User: A lone arginine stands among the largely hydrophobic side chains of this site on sigma-70 region 2 from Paraprevotella. I have a minibinder designed against it.

Target: MEVRNDEKGLAACYVRQKEALKHYIASRIDRPDEAEDVVQDVFERLWKHKDFISPEAVVSLAYKVARNLMADRQRRYRKENDVWGELFYTQETLQDTTEEKVSFKELKLMFDRLVFALPEKRRKAYCLSFFENLTPSEIARELSVSKRTVEQHILLARKDIKTQLQKEYFRYG

Starting binder: MNEALRLILFIDETESDEELRESFSKILSIFEEYKQSSDKNPETYEKYKFLAHLFFDFLQDDFNHVSPSKKDIFKEFLEFL

Predicted structure:
């Protein structure tokens, strides 16, 4: 059994994951009919490096390669369809030439603002959980409250932050 | 805002189990891309770290409020990570 699990792992992944990967690509690419070509390119690239790919990594790596290939194709499409691309990328495209970088920075600012707007006890518990990676038990000791109280504070903070981010996402984006 | 954030914020609103699995596959792909590039670009690592942390934070809340079939899908996804 020479090229045993590595070759069998890639072949099995291809058989089991081909349709899921194809649907994933088709939902993201401007020309869904090209999805099979992208799937083919993904597995060709994985095959070239099969000796170094563990069976557990095949699926995640396949999706990473697919995303890179889709990004390359979409850059070519955008150049071909600049007129319609501009109409579909409304105010964000017109306002920002480094859209991805600004969007993450804005998300971070929104998140920080929302955390600071939490009621004091809720904010303290959430910050210890999210930024300091403390467990509810550790936070309970730090704040001299029950573990259940900490869990409730964190639950309510998560809900509030998520709801507000959802609202801001629709408004901003 | 990228597709990962949209998926993370609205994961509990997916209509079908198939759509939920598809959303998790998309999120995994994005996280793997960020993780693979983090050795070369500190800004990409910070983005990955923040988005992953936010995702796990919200997933715990969503896990408690979804149907039993979707809970099973959530468990599969967590084990895959």
């Amino acid at each position: 059994m020479e090229v045993r699990n590595d070759e069998k792992g890639l072949a099995a992944c291809y058989v089991r994951q081909k349709e899921a990967l194809k649907h994933y690509i088709a939902s993201r690419i401007d020309r869904p009919d090209e999805a099979e070509d992208v799937v083919q390119d993904v597995f060709e690239r994985l095959w070239k490096h099969k000796d170094f790919i563990s069976p557990e990594a095949v699926v995640s790596l396949a999706y990473k390669v697919a995303r890179n290939l889709m990004a390359d194709r979409q850059r070519r499409y955008r150049k071909e369809n600049d007129v319609w691309g501009e109409l579909f990328y409304t105010q964000e495209t017109l306002q920002d030439t480094t859209e991805e970088k600004v969007s993450f920075k804005e998300l971070k600012l929104m998140f920080d603002r929302l955390v600071f707007a939490l009621p004091e006890k809720r904010r303290k518990a959430y910050c210890l959980s999210f930024f300091e990676n403390l467990t509810p038990s550790e936070i309970a000791r730090e704040l001299s409250v029950s573990k259940r109280t900490v869990e409730q504070h964190i639950l309510l903070a998560r809900k509030d932050i998520k709801t507000q981010l959802q609202k801001e996402y629709f408004r901003y984006g | 805002m990228n597709e990962a954030l949209r998926l993370i914020l609205f994961i509990d609103e997916t209509e079908s189990d198939e759509e939920l699995r598809e959303s998790f596959s998309k999120i995994l792909s994005i996280f793997e891309e960020y993780k693979q590039s983090s050795d070369k670009n500190p800004e990409t690592y910070e983005k990955y770290k923040f988005l992953a942390h936010l995702f796990f934070d919200f997933l715990q809340d969503d896990f408690n409020h979804v149907s039993p079939s979707k809970k099973d899908i959530f468990k599969e996804f967590l084990e895959f990570l």

How do they fit together?

Reply: All structures and binding effects here are computed, not measured. The binder's helix 1 lies against target Leu165, Gln166 and Tyr169. Its helix 3 runs from target Phe104 past Phe130 to that arginine, Arg158. Each step mutates the binder and is compared with the incumbent, the best design so far.

User: Categorise Glu3→Arg/Phe58→His: affinity-enhancing, affinity-reducing or affinity-neutral?

Reply: Strongly affinity-reducing, by prediction, with no reliable pose. Glu3 in helix 1 has no steady contact, but Phe58 in helix 3 rests on target Ile161, Lys162 and Leu165. Smaller, polar histidine probably suits that greasy patch poorly.

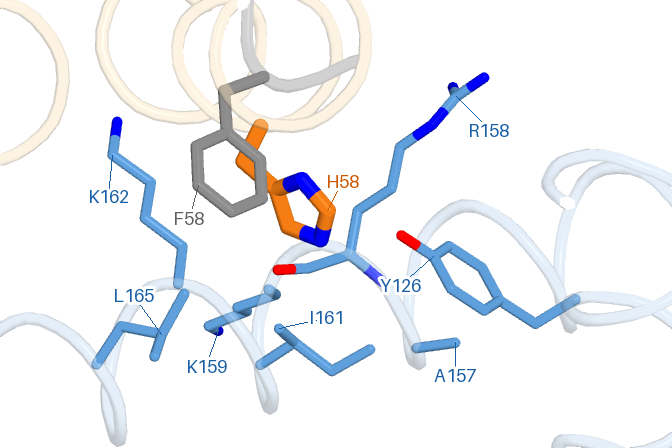
Phe58→His overlaid near target Ile161, Lys162 and Leu165, with the old side chain gray, the new orange and the target blue. The close-ups each come from a single predicted structure, whose polar contacts are dashed; some don't hold up in repeat predictions, and the text doesn't count them.

User: What happens to binding with Phe10→Met/Phe50→Glu?

Reply: Predicted binding gets much weaker, and the placement is uncertain. Phe10 in helix 1 touches target Gln166, Tyr169 and Phe170. Phe50 in helix 3 nestles among target Phe104, Leu107, Lys108, Phe111 and Phe130, where burying a charge is likely costly.

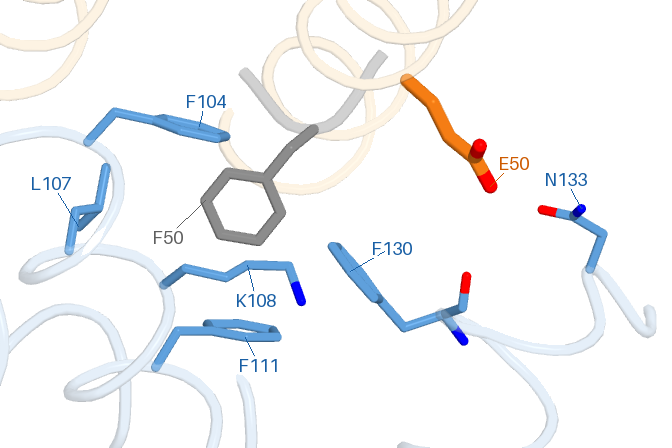
Phe50→Glu overlaid among target Phe104, Leu107, Phe111 and Phe130.

User: Rate Leu28→Lys/Thr44→Ile: helps, hurts or neutral?

Reply: It helps in the model and becomes the incumbent. Neither position 28 (helix 2) nor 44 (helix 3) steadily touches the target, before or after. The pose shifts, bringing binder Leu51 onto target Phe104 and breaking binder Asp12's salt bridge to target Lys162. The contacts leave the gain unexplained.

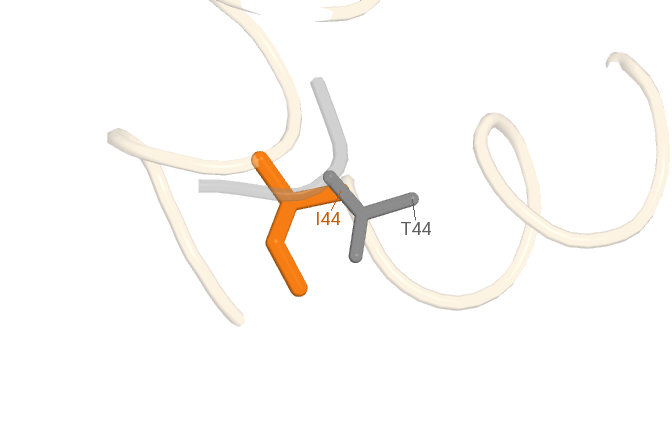
Thr44→Ile, with no target residue close enough to draw.

User: How would you categorise Arg6→Ile/Phe50→Leu?

Reply: Sharply affinity-reducing, as modelled, without a trustworthy pose. Arg6 in helix 1 has no steady contact in this incumbent, so suspicion falls on position 50. Leucine is hydrophobic but lacks the broad ring that meets the target's phenylalanines.

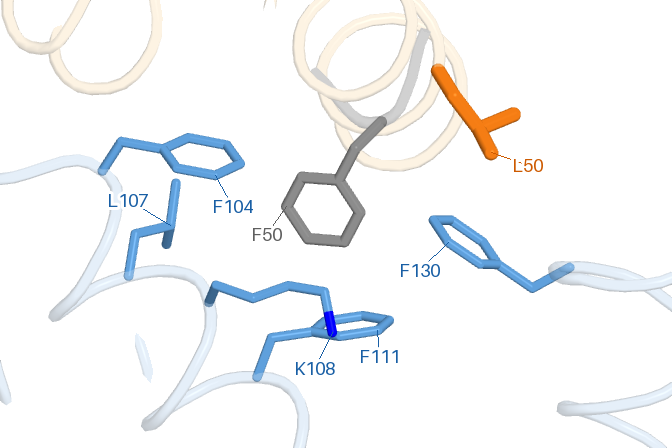
Phe50→Leu overlaid among target Phe104, Phe111 and Phe130.

User: What happens with Phe50→Met/His53→Phe?

Reply: Expected binding falls steeply, and no convincing complex emerges. Flexible methionine replaces the ring at 50. Further along helix 3, phenylalanine cannot make His53's hydrogen bond to the backbone of target Phe130. Either could matter.

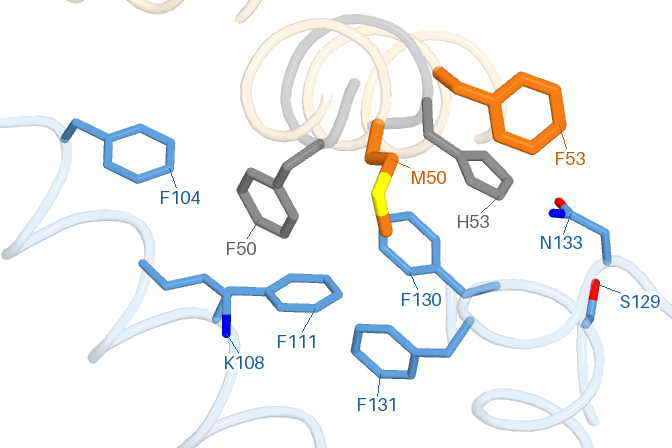
Phe50→Met/His53→Phe overlaid near target Phe104, Phe111 and Phe130.

User: Does His53→Tyr/Asp57→Glu help, hurt or do neither?

Reply: It hurts, by prediction. In a shifted pose, Tyr53 still leans on target Phe130 but loses the hydrogen bond. At 57 in helix 3, glutamate keeps aspartate's hydrogen bond to target Tyr126 but not its salt bridge to Arg158. Binder Asp61 also trades that arginine for target Lys162.

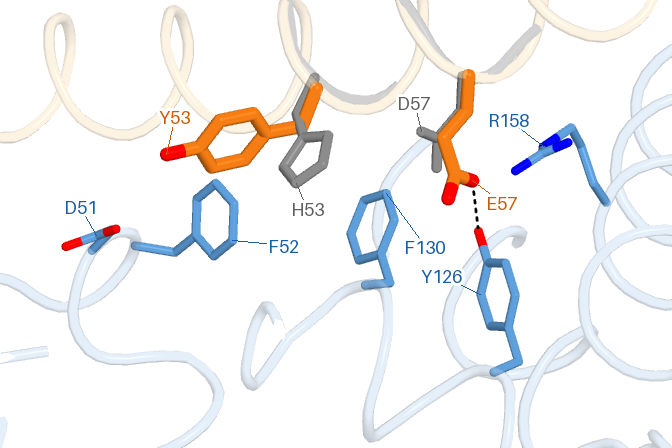
His53→Tyr/Asp57→Glu beside target Tyr126, Phe130 and Arg158.

User: Which category fits Lys47→Met/Asp57→Gly?

Reply: Affinity-enhancing, as computed, so both carry forward. Met47 in helix 3 lies on target Phe104 as lysine did, now without a charge. Gly57 gives up aspartate's side-chain contacts, and its backbone hydrogen-bonds to target Arg158. Binder Met1 gains target Ser103 and Leu107. A closer fit is plausible, though neither mutation is tested alone.

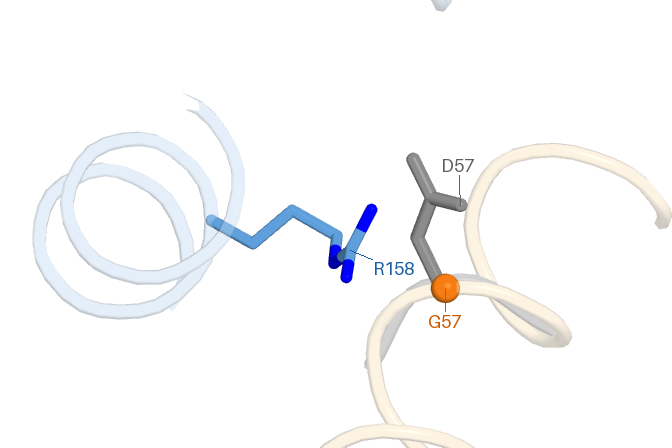
Asp57→Gly beside target Arg158.

User: What if we go with Arg6→Tyr/Gly57→Ile?

Reply: Predicted binding gets far weaker. Tyr6 touches target Tyr169, as Arg6 does in this incumbent. Ile57 presses against target Phe130 and Arg158, the backbone hydrogen bond disappears and the pose moves. Together with the glutamate result, this suggests little room at 57.

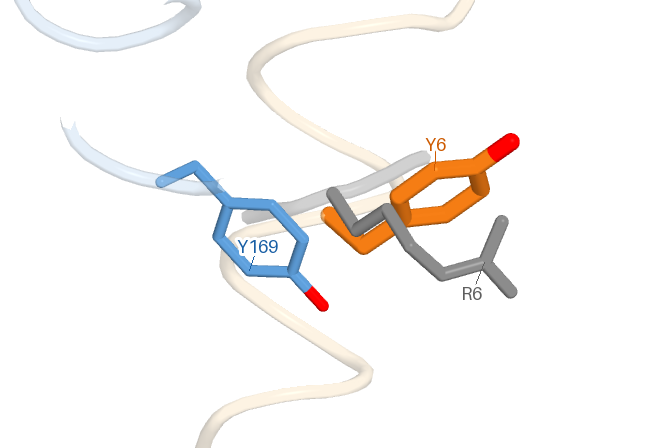
Arg6→Tyr beside target Tyr169.

User: How do you rate Leu5→Glu/Leu9→Met?

Reply: It hurts badly in the model, leaving no dependable pose. Both leucines are in helix 1: Leu5 covers target Leu107 and Tyr169, while Leu9 meets target Leu165 and Gln166. Glutamate probably mismatches that nonpolar surface, and methionine may fit less snugly.

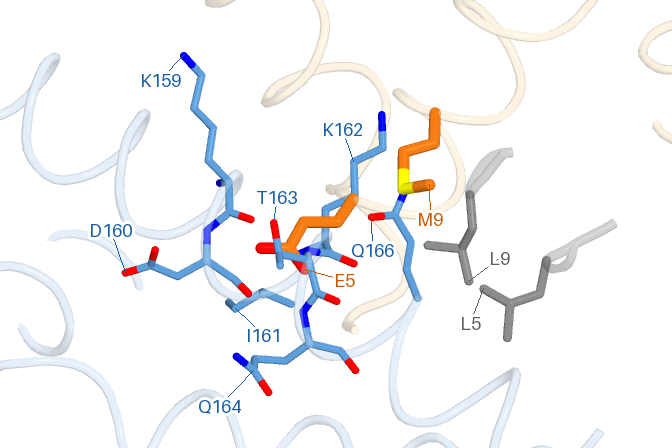
Leu5→Glu/Leu9→Met overlaid near target Lys162 and Gln166.

User: Categorise Lys40→Asp/Phe50→Leu.

Reply: Strongly affinity-reducing, by prediction. Position 40 in helix 2 stays off the target. Leu50 reaches target Leu107, Lys108, Phe111 and Phe130 but misses Phe104, which binder Met1 also releases. The ring seems needed to span this patch.

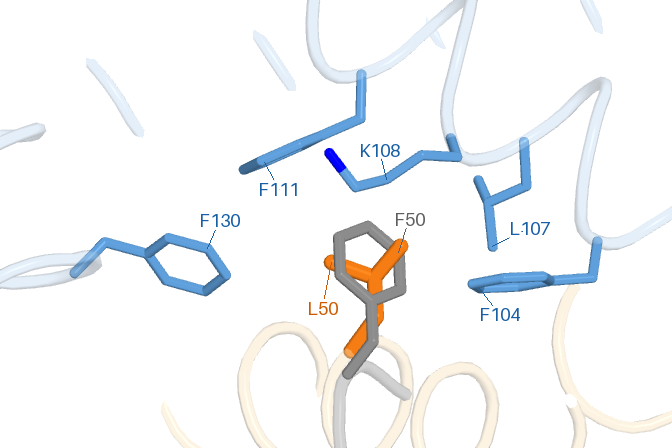
Phe50→Leu among target Phe104, Leu107, Lys108, Phe111 and Phe130.

User: What does Leu9→Phe/Leu51→Val do to binding?

Reply: Modelled binding weakens. Phe9 keeps leucine's contacts and adds target Lys162 and Phe170. Yet Val51 in helix 3 loses a faint touch on target Leu107, and binder Met1 leaves target Ser103, Phe104 and Leu107. Extra contact at one spot may cost fit elsewhere.

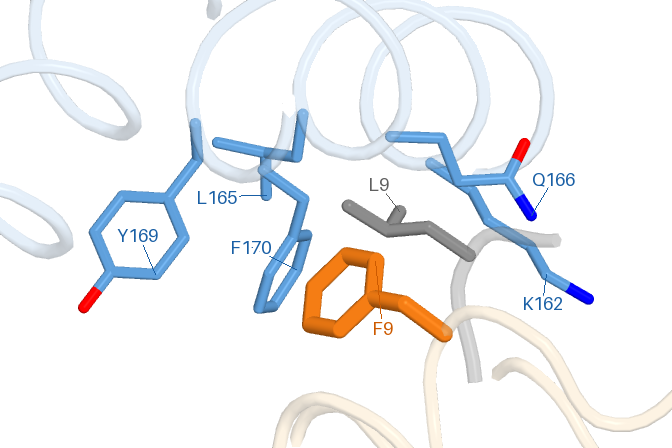
Leu9→Phe among target Lys162, Leu165, Gln166, Tyr169 and Phe170.

User: Rate Arg6→Lys/His53→Val.

Reply: Neutral, as predicted, so the incumbent stays. Lys6 keeps the charge and the contact with target Tyr169. Val53 rests on target Phe130 like His53, which makes no hydrogen bond in this incumbent, so little appears to be lost.

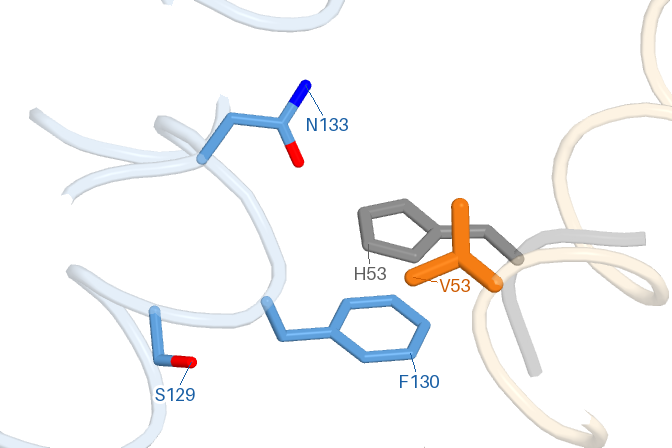
His53→Val near target Ser129, Phe130 and Asn133.

User: Where does Gln36→Ile/Ser37→Leu fall?

Reply: Affinity-enhancing in the prediction, making it the incumbent. Neither original helix 2 residue has a steady target contact. Ile36 still has none, and Leu37 only grazes target Thr97. The pose adjusts: binder Met1's backbone hydrogen-bonds to target Glu100, and binder Leu9 reaches target Tyr169. The benefit may be indirect.

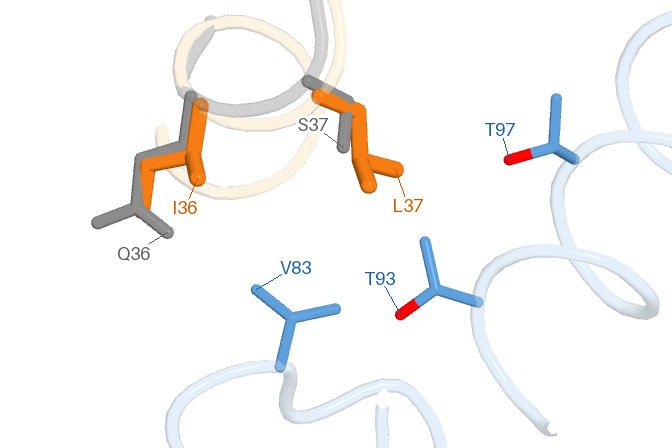
Gln36→Ile/Ser37→Leu near target Val83, Thr93 and Thr97.

User: What happens with Ile36→Trp/Phe50→Ser?

Reply: Expected binding becomes much weaker. In an altered pose, Trp36 finds target Phe88 and Tyr89, but Ser50 retains only target Phe130. Tiny, polar serine presumably leaves the hydrophobic patch unfilled.

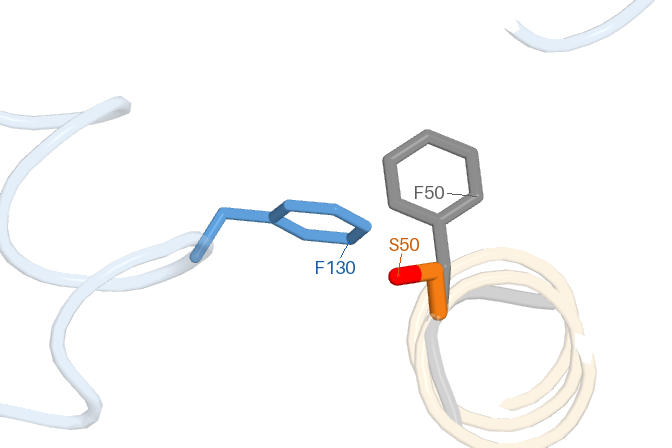
Phe50→Ser beside target Phe130.

User: Ile27→Gln/Asp62→Ile: helps, hurts or neutral?

Reply: It hurts greatly, as computed. Position 27 in helix 2 has no steady target contact either way. Asp62 in helix 3 forms a salt bridge with target Lys162, which isoleucine merely brushes, and the pose shifts. The lost charge pair is a likely cause, though Gln27 could also unsettle the fold.

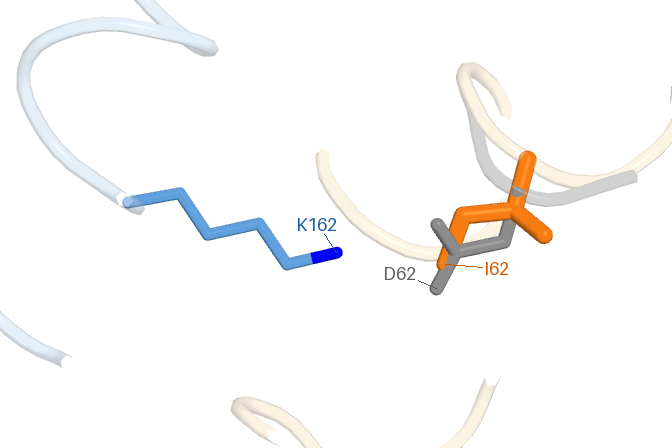
Asp62→Ile beside target Lys162.

User: Categorise Glu3→Ser/Met47→Tyr.

Reply: Affinity-reducing, by prediction. Ser3 gains a slight touch on target Glu100, and Tyr47 meets target Glu100 and Phe104 just as methionine does. But the pose moves, and binder Met1 loses target Glu100, Ser103 and Phe104. The rigid ring may crowd that corner.

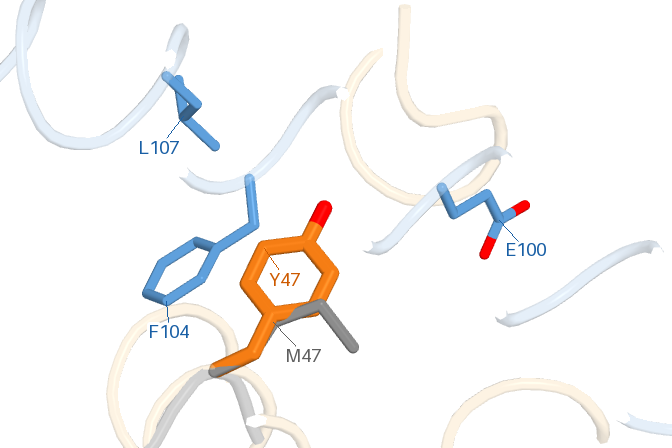
Met47→Tyr beside target Glu100, Phe104 and Leu107.

User: Which design comes out best, and what does this target want?

Reply: The best carries Leu28→Lys/Gln36→Ile/Ser37→Leu/Thr44→Ile/Lys47→Met/Asp57→Gly. It is predicted to bind far better than the start, with a confidently modelled interface.

Final binder: MNEALRLILFIDETESDEELRESFSKIKSIFEEYKILSDKNPEIYEMYKFLAHLFFGFLQDDFNHVSPSKKDIFKEFLEFL

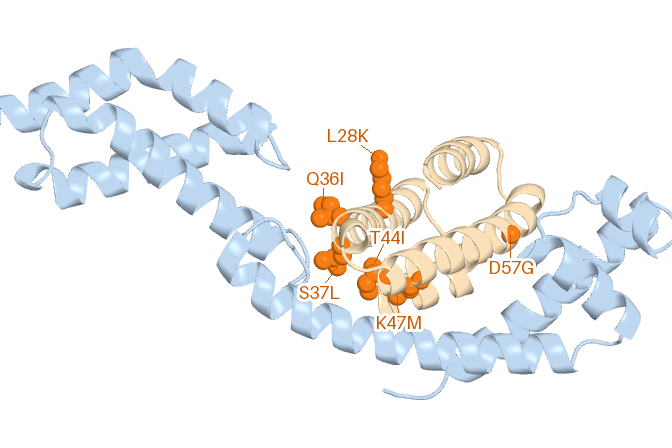
The final complex, with the target pale blue, the binder pale orange and the changed side chains as orange spheres.

Because mutations come in pairs, individual preferences are inferred. The predictions most consistently favor binder Phe50, whose ring spans target Phe104, Leu107, Phe111 and Phe130. They also favor hydrophobic Leu5, Leu9 and Phe58 along the target's Leu107, Leu165 and Tyr169, and flexible, uncharged Met47 on target Phe104.

At the target's positive charges, they favor binder Gly57 with its backbone against Arg158, Asp61 pairing with that arginine, and Asp62 pairing with Lys162. Binder positions 6 and 53 tolerate lysine and valine, respectively.

The models argue against replacing the ring at 50, putting polar groups on the hydrophobic patches, adding bulk at 9, 47 or 57, and removing the acid at 62.